Student: The target is the gliding motility lipoprotein GldH from Cytophagia: MRFLKLAVLLIFGAFLTSCNENVVYNAHEDIKDGLWYIKNKPTFKVEIKDTVQAYNLYYVLRNALQYPYYNLYMNRQFIGPDNKMITNTLEEVFLSNETTGKPFGNGLGDLFDHKIPFLKNYHFPRSGVYTFTLTQSMRQNPLPFILSVGISVEKVQPKKN

The starting minibinder is: MTLEELLEYAKETLEIELKNSPKAKSPDFPPDYSKDEMTEEQLEASEEFTKFMVELLNERAKQ

Modelled complex:
């Protein structure tokens, strides 16, 4: 019984720390039928008020076990409040171990959630609404078994000593 | 055995195999789309399989 009570306390502690006031944006788009067409360009508009604050930016992805690749190529368009493109980046991310096929991310049954940094300690150059547009850049169109794509934007906190 | 039960059994069997099997990689960075083009029949089969399996996943989530 002592280990059960300790395990319950640890679970509650984990849930409490997952309530994170530092998250200033978190959104995703569900991919219909798990079929991500190249023409489907999920777009996220992030309001930034504080340009002194550093931020960490993450992809938030969900795939099903049946996703056939260990990697995912995405194009990310990053557009500023003046509607000028800041960057247009082709990036490779990894969803499973290339040797074993074991999925990364947090699994629940046959679904795997990934939180993957793409910018760390980033300072936005001005306040306003920034636009991120994500496109799949794989060789298969539509790309199967990607169930959602999204972005999370979080404040960087000073390391506590 | 109902059709739905047979399909769920096949899904579970496939999932066990997929969890323990290597995954493919798109072989080039940046991608070279001219080398790995699927046939129209292969794409149609992939789309139908994906729709079917995602429908099963969604049904399980309602439970």
């Amino acid at each position: 019984m002592r280990f059960l009570k300790l395990a319950v306390l640890l679970i509650f502690g984990a849930f409490l720390t997952s309530c994170n006031e530092n998250v200033v944006y978190n959104a995703h788009e569900d991919i219909k039928d798990g079929l991500w067409y190249i023409k489907n360009k999920p777009t996220f508009k992030v309001e930034i008020k504080d340009t002194v604050q550093a931020y960490n930016l993450y992809y938030v992805l969900r795939n099903a076990l049946q996703y056939p690749y260990y990697n995912l190529y995405m194009n990310r368009q990053f557009i500023g409040p003046d509607n000028k493109m800041i960057t247009n980046t082709l990036e490779e991310v990894f969803l499973s171990n290339e040797t074993t096929g074991k999925p990364f991310g947090n699994g629940l049954g046959d679904l795997f959630d990934h939180k993957i940094p793409f910018l760390k300690n980033y300072h936005f150059p001005r306040s306003g609404v920034y636009t991120f547009t994500l496109t799949q850049s794989m060789r298969q169109n539509p790309l199967p078994f990607i169930l959602s794509v999204g972005i999370s934007v979080e404040k960087v906190q000073p390391k506590k000593n | 055995m109902t059709l739905e039960e047979l399909l769920e059994y096949a899904k579970e069997t496939l999932e066990i195999e997929l969890k323990n099997s290597p995954k493919a990689k798109s072989p080039d960075f940046p991608p070279d789309y001219s080398k790995d083009e699927m046939t129209e029949e292969q794409l149609e089969a992939s789309e139908e399989f994906t729709k079917f399996m995602v429908e099963l996943l969604n049904e399980r989530a309602k439970q």

How does it sit on the target?

Tutor: All structures and binding changes here are computed predictions, not observations. The binder has two helices joined by a long loop. In that loop, K23 and A24 hydrogen-bond to the target backbone between L65 and Y70, while D28 and D36 form salt bridges with target R139. Helix 1 rests against target L65, and helix 2 covers target L35, P142, P144 and F145.

Student: What is the net effect of I16E on binding?

Tutor: Essentially none is predicted. This helix 1 position makes no steady target contact as either isoleucine or glutamate, which may be why the added charge is tolerated. The starting design stays.

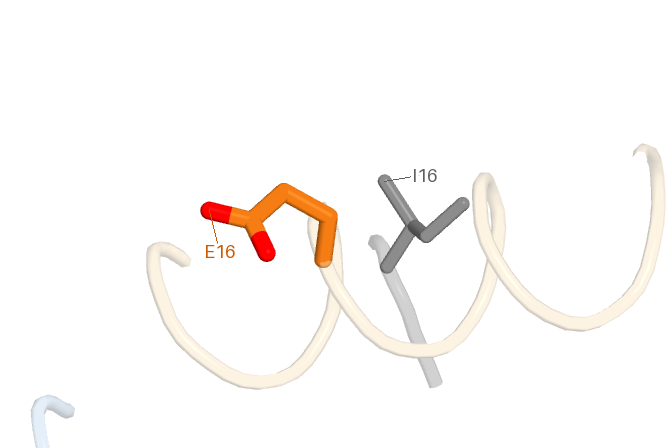
Close-up of I16E, with the old side chain gray and the new one orange; target residues, blue in other close-ups, are too distant to appear. In every panel, a dashed line is a polar contact in that particular model; the discussion ignores those that don't recur across predictions.

Student: Does the K25H+F29T mutant bind more or less avidly?

Tutor: About equally in the model, so it is set aside. In the binder loop, histidine keeps K25's packing against target Y70 and trades a salt bridge with E92 for hydrogen bonds to N71 and E92. Threonine gives up F29's packing with target Y73, L90 and E92, while its backbone bonds to R139. The gains and losses may cancel.

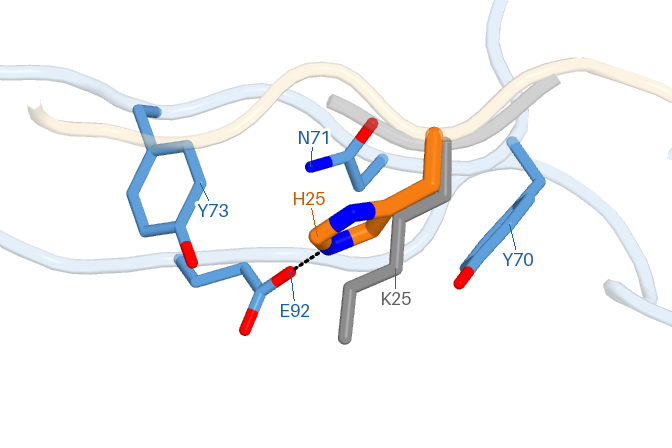
K25H beside target Y70, N71, Y73 and E92.

Student: Does E47L+T50R gain or lose affinity?

Tutor: It loses a great deal of predicted affinity. In helix 2, E47 lies against target L35 and P142, and T50 against G34, L35, P144 and F145. The mutant cannot be placed reliably. A long, charged arginine may fit poorly in that largely nonpolar patch, but either replacement could be responsible.

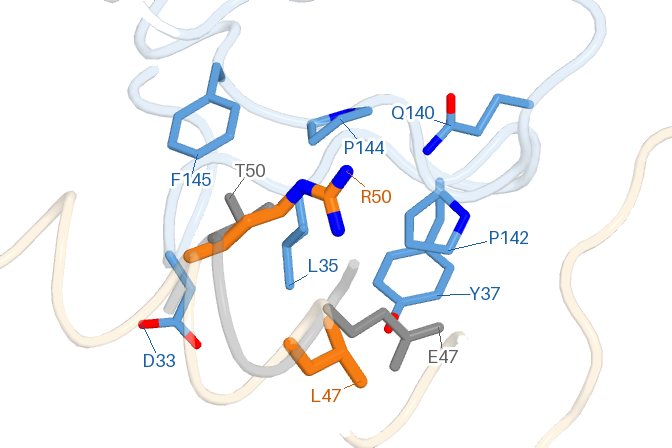
E47L+T50R with target D33, L35, Y37, Q140, P142, P144 and F145.

Student: Tighter or looser binding after L18I?

Tutor: Neither, really, by prediction. Leucine in helix 1 touches target L65, and isoleucine touches both L65 and Q66. These similar hydrophobic side chains seem to do the same job, and L18 stays.

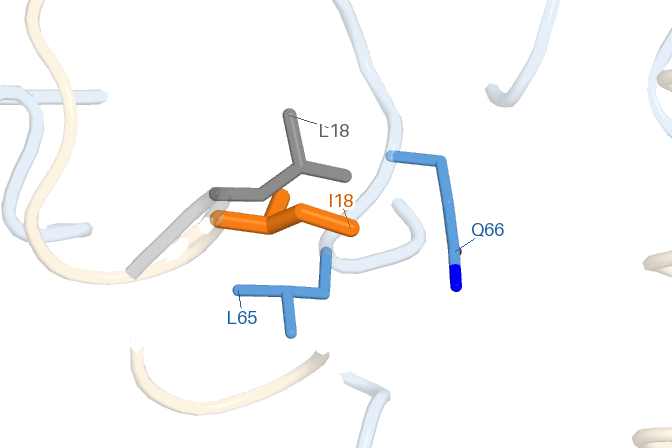
L18I next to target L65 and Q66.

Student: Is P30L+D32E worth pursuing?

Tutor: Yes, it is predicted to bind better and becomes the best design so far. In the loop, P30 only grazes target L90, whereas leucine packs against R139. Binder D32 has a backbone hydrogen bond to that arginine, which E32 hardly reaches. The pose also shifts: binder S46 switches its hydrogen bond from target Q140 to the N141 backbone, and binder F49 and T50 engage Q140. Leucine may suit the arginine's hydrocarbon stem, though this pair alone cannot assign credit.

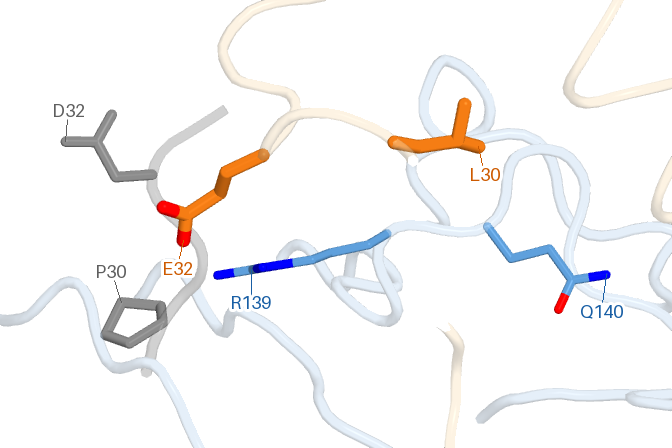
P30L+D32E near target R139 and Q140, with the old binder laid onto the new pose.

Student: In which direction does D36T+M38V move binding?

Tutor: Sharply downward in the prediction. In the shifted pose, loop residues D36 and M38 touch target K39 and N141, respectively. Both replacements branch close to the backbone and might distort the loop, but the mutant has no dependable pose to check this against.

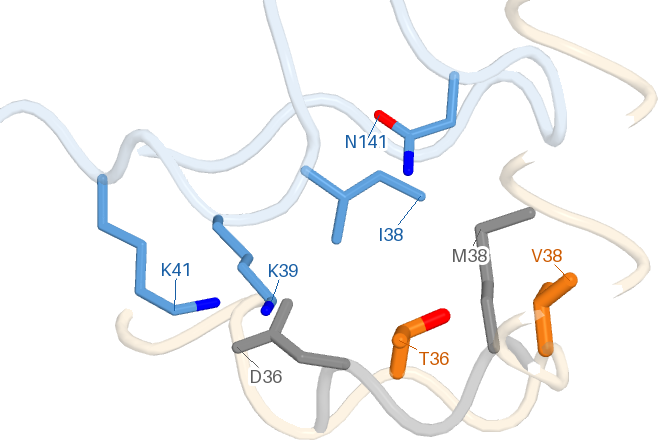
D36T+M38V laid onto the earlier pose, with target I38, K39, K41 and N141.

Student: What is the net effect of V54T?

Tutor: A predicted gain, so it is carried forward with P30L+D32E. Valine in helix 2 packs against target P144 and F145, while the similarly sized but polar threonine holds no steady contact. Elsewhere, binder S26 gains a hydrogen bond to target N71, and binder K23 and F29 gain packing, while S46 and T50 each lose a hydrogen bond. The benefit may be indirect, as the local contacts do not explain it.

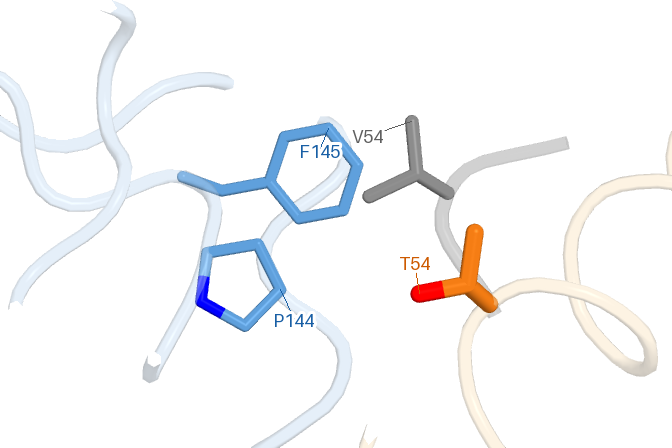
V54T beside target P144 and F145.

Student: Does L30P bind more or less avidly than the best design so far?

Tutor: Far less avidly, the model says. Proline still touches target R139, but binder M38 loses target I38, and binder S46 and T50 lose hydrogen bonds to the target backbone at N141 and P142. This single replacement shows that leucine matters here, perhaps because proline's ring restricts the loop's shape.

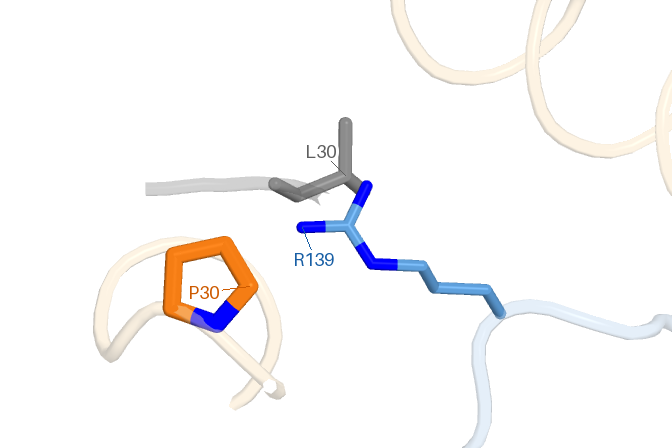
L30P at target R139, with the old binder laid onto the new pose.

Student: Is affinity gained or lost with S26Y+E32W?

Tutor: Predicted affinity falls steeply. In the loop, S26 nestles against target Y69 and M138 and bonds to N71 through both backbone and hydroxyl, while binder E32 only brushes target R139. No trustworthy pose emerges. Tyrosine may be too large for the serine's niche, although tryptophan could contribute.

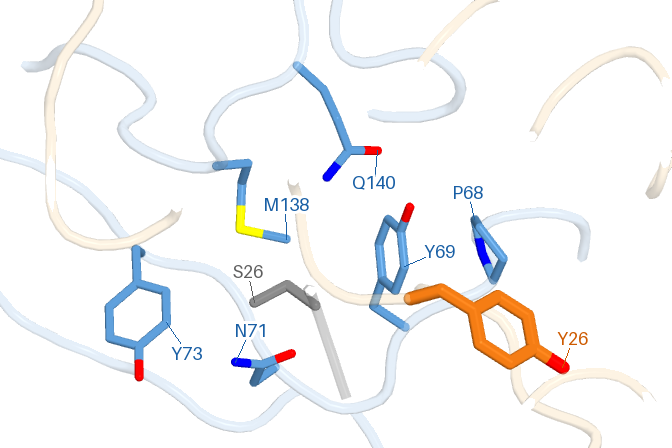
S26Y laid onto the earlier pose, among target P68, Y69, N71, Y73, M138 and Q140.

Student: Tighter or looser after K23I+S46Q?

Tutor: Much looser, as modelled. Isoleucine keeps the loop lysine's packing but has no amino group to bond with the backbone of target L65 and Y67. In helix 2, glutamine bonds to the backbone of target R139 and N141, where serine touches Q140 and shares a backbone bond with N141. Losing the lysine's bonds is a plausible cause, but it is not isolated.

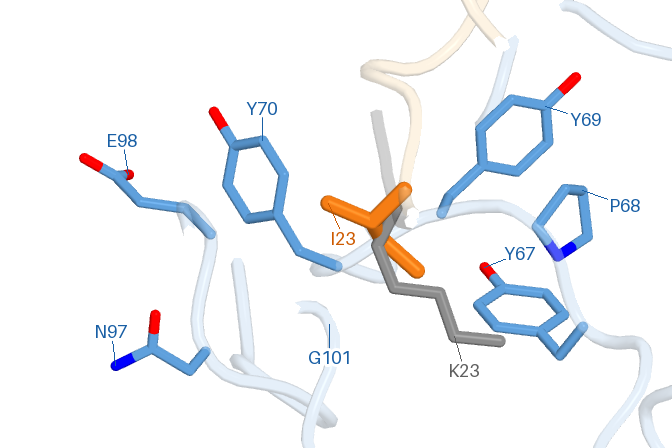
K23I with target Y67, P68, Y69, Y70, N97, E98 and G101.

Student: Is S46Y worth pursuing for binding?

Tutor: No, it is expected to bind far worse. Tyrosine reaches from helix 2 to target I38, R139, Q140 and N141 and bonds to the M138 backbone. However, the serine's backbone bond with target N141 disappears, and binder Y33, M38 and E47 each lose a contact. The large ring probably gains its contacts at its neighbours' expense.

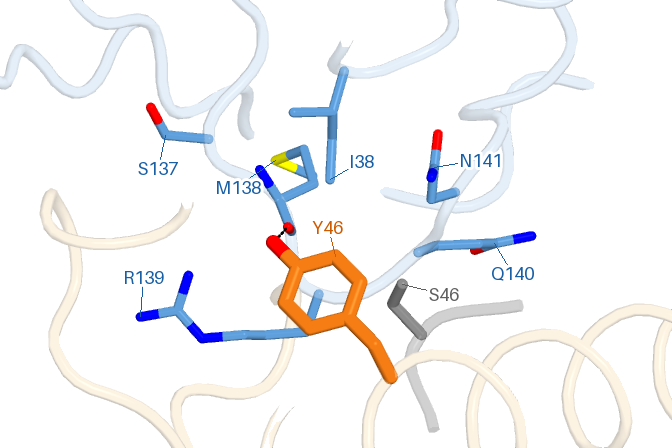
S46Y among target I38, S137, M138, R139, Q140 and N141.

Student: Which way does binding go with S26I+D28Q?

Tutor: Far downward, by prediction. Isoleucine packs against target N71, Y73 and M138 but lacks the serine's hydrogen bonds to N71. Neutral glutamine cannot keep D28's salt bridge with target R139. Binder A24 also loses its backbone bond to target Y70, suggesting that packing does not make up for the loop's polar anchors.

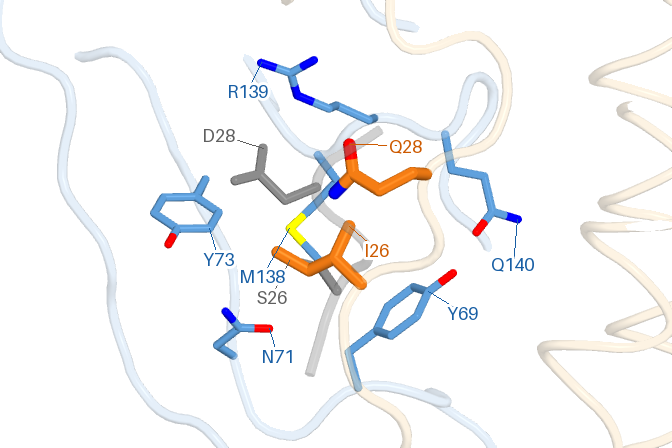
S26I+D28Q with target Y69, N71, Y73, M138, R139 and Q140.

Student: What is the net effect of S26L+L30P?

Tutor: A large computed loss, with no reliable pose. Leucine removes the loop hydroxyl that bonds to target N71, and proline replaces the leucine lying against target R139. Since L30P is damaging alone, this mutant says little about S26L itself.

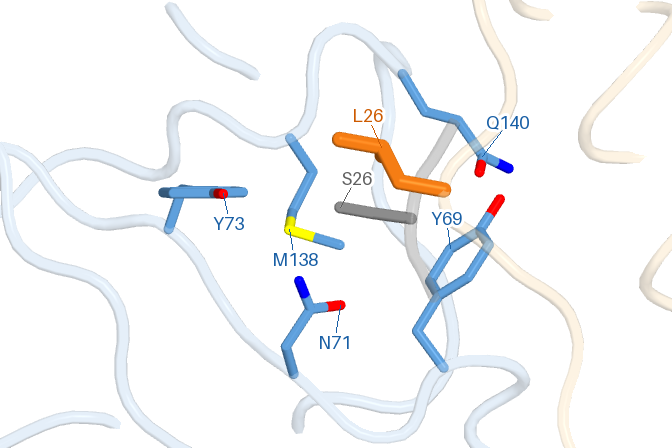
S26L near target Y69, N71, Y73, M138 and Q140.

Student: Does Y33W+E47H bind more or less avidly?

Tutor: Much less avidly, in the prediction. Loop residue Y33 rests on target R139, and E47 in helix 2 on target N141. The mutant's placement is uncertain, so the bulkier ring and the lost negative charge both remain possible causes.

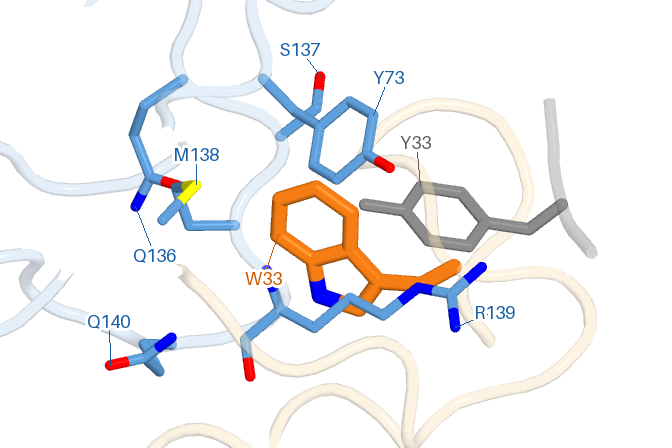
Y33W laid onto the earlier pose, with target Y73, Q136, S137, M138, R139 and Q140.

Student: Does L14S gain or lose affinity?

Tutor: It loses heavily in the model and has no convincing pose. L14 in helix 1 only skims target Y69, so direct contact hardly explains this. A small polar serine may remove hydrophobic support for the binder's own fold.

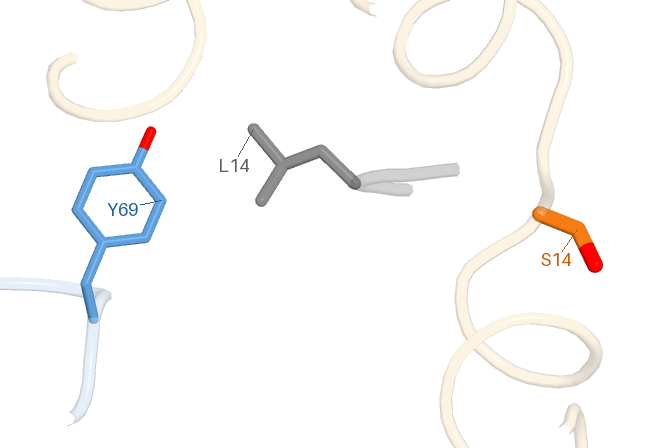
L14S laid onto the earlier pose, near target Y69.

Student: Tighter or looser with Y33W+F49R?

Tutor: Far looser, by prediction. Y33 in the loop lies against target R139, and F49 in helix 2 against target Q140; the new contacts cannot be established. Added positive charge near target R139 could be unfavorable, but both mutants containing Y33W fare badly, so tryptophan is also suspect.

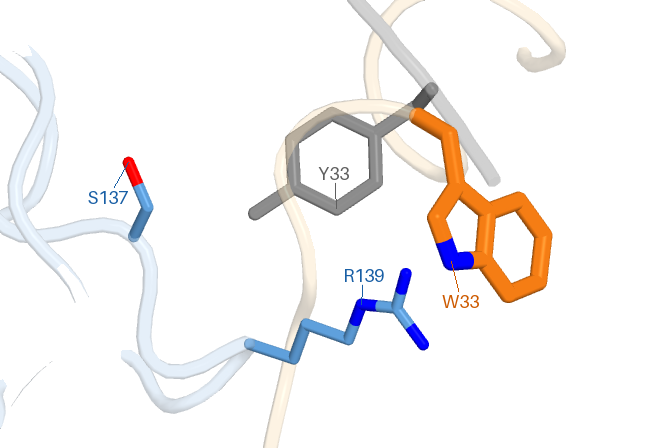
Y33W laid onto the earlier pose, beside target S137 and R139.

Student: Is K25N+D36L worth pursuing?

Tutor: No, its computed binding is much worse. In the loop, K25 packs along target Y70, whereas the shorter asparagine scarcely reaches Y69 or Y70. Leucine drops D36's salt bridge with target K41 and finds no steady partner. Either loss could matter, and new packing by binder F29 apparently does not compensate.

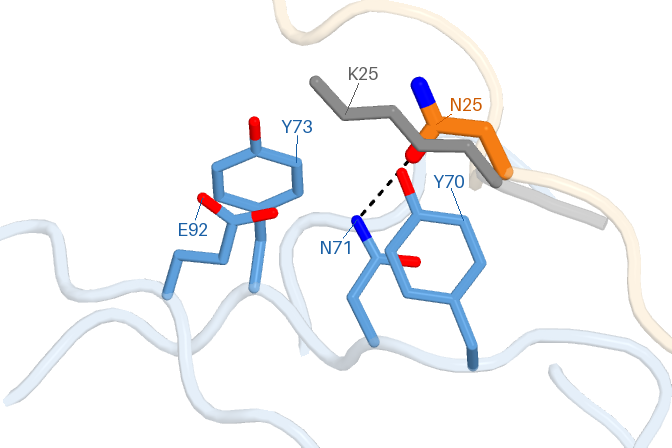
K25N with target Y70, N71, Y73 and E92.

Student: In which direction does E32D+L57M move binding?

Tutor: Upward in the prediction, making it the best design so far. Loop position 32 returns to aspartate and still only grazes target R139. In helix 2, methionine keeps the leucine's contacts with target P68 and F145 and adds Q66. Binder A24 also gains packing with target Y69, and binder D28 a backbone bond to target R139, though some other packing is lost. Methionine's flexible reach may help, but neither replacement is tested alone.

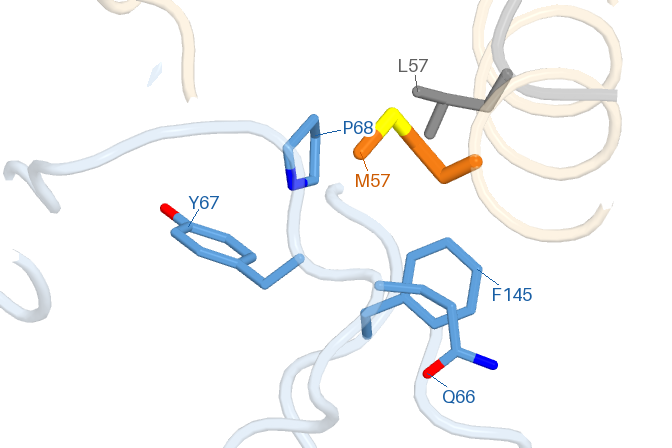
L57M against target Q66, Y67, P68 and F145.

Student: What is the net effect of S21N+P31S?

Tutor: A large predicted loss, without a dependable pose. In the loop, S21 makes only glancing contact with target E98 and T99, as P31 does with target R139. Those contacts do not explain the loss; these residues may instead help shape the loop.

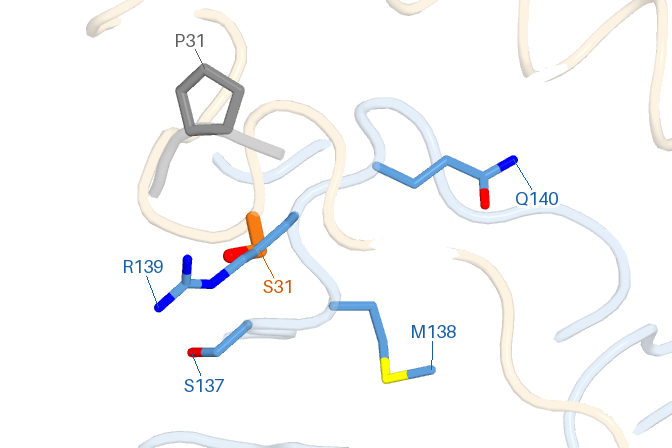
P31S laid onto the earlier pose, near target S137, M138, R139 and Q140.

Student: Which design comes out best overall?

Tutor: The one carrying P30L+V54T+L57M, which is predicted to bind far better than the start and has a confidently modelled interface. Its sequence is: MTLEELLEYAKETLEIELKNSPKAKSPDFLPDYSKDEMTEEQLEASEEFTKFMTELMNERAKQ

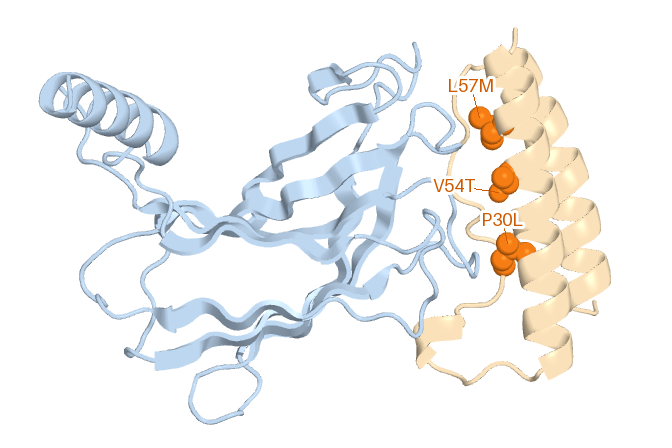
The whole final complex, with the target pale blue, the binder pale orange and the side chains that differ from the start as orange spheres.

Student: So what does this target want from a binder?

Tutor: The predictions favor a closely fitted, hydrogen-bonding loop. Binder K23 and A24 bond to the target backbone between L65 and Y70, and binder K25 lies along target Y70. A small S26 bonds to target N71, while binder D28 and L30 meet target R139, with leucine clearly preferred to proline.

On helix 2, they favor small hydroxyl-bearing side chains at 46 and 50, bonding along target Q140 to P142, with binder F49 against Q140. Binder M53, T54 and M57 together cover target Q66, P68, P144 and F145, with the threonine touching F145 in the final model.

They argue against proline at binder position 30, tyrosine at 46 and serine at 14. Paired replacements suggest, less firmly, avoiding bulk at 26, tryptophan at 33, arginine at 49 or 50, and the loss of binder K23, D28 or D36. Extra contacts at one position need not improve predicted binding, and a residue that hardly meets the target can still be worth keeping.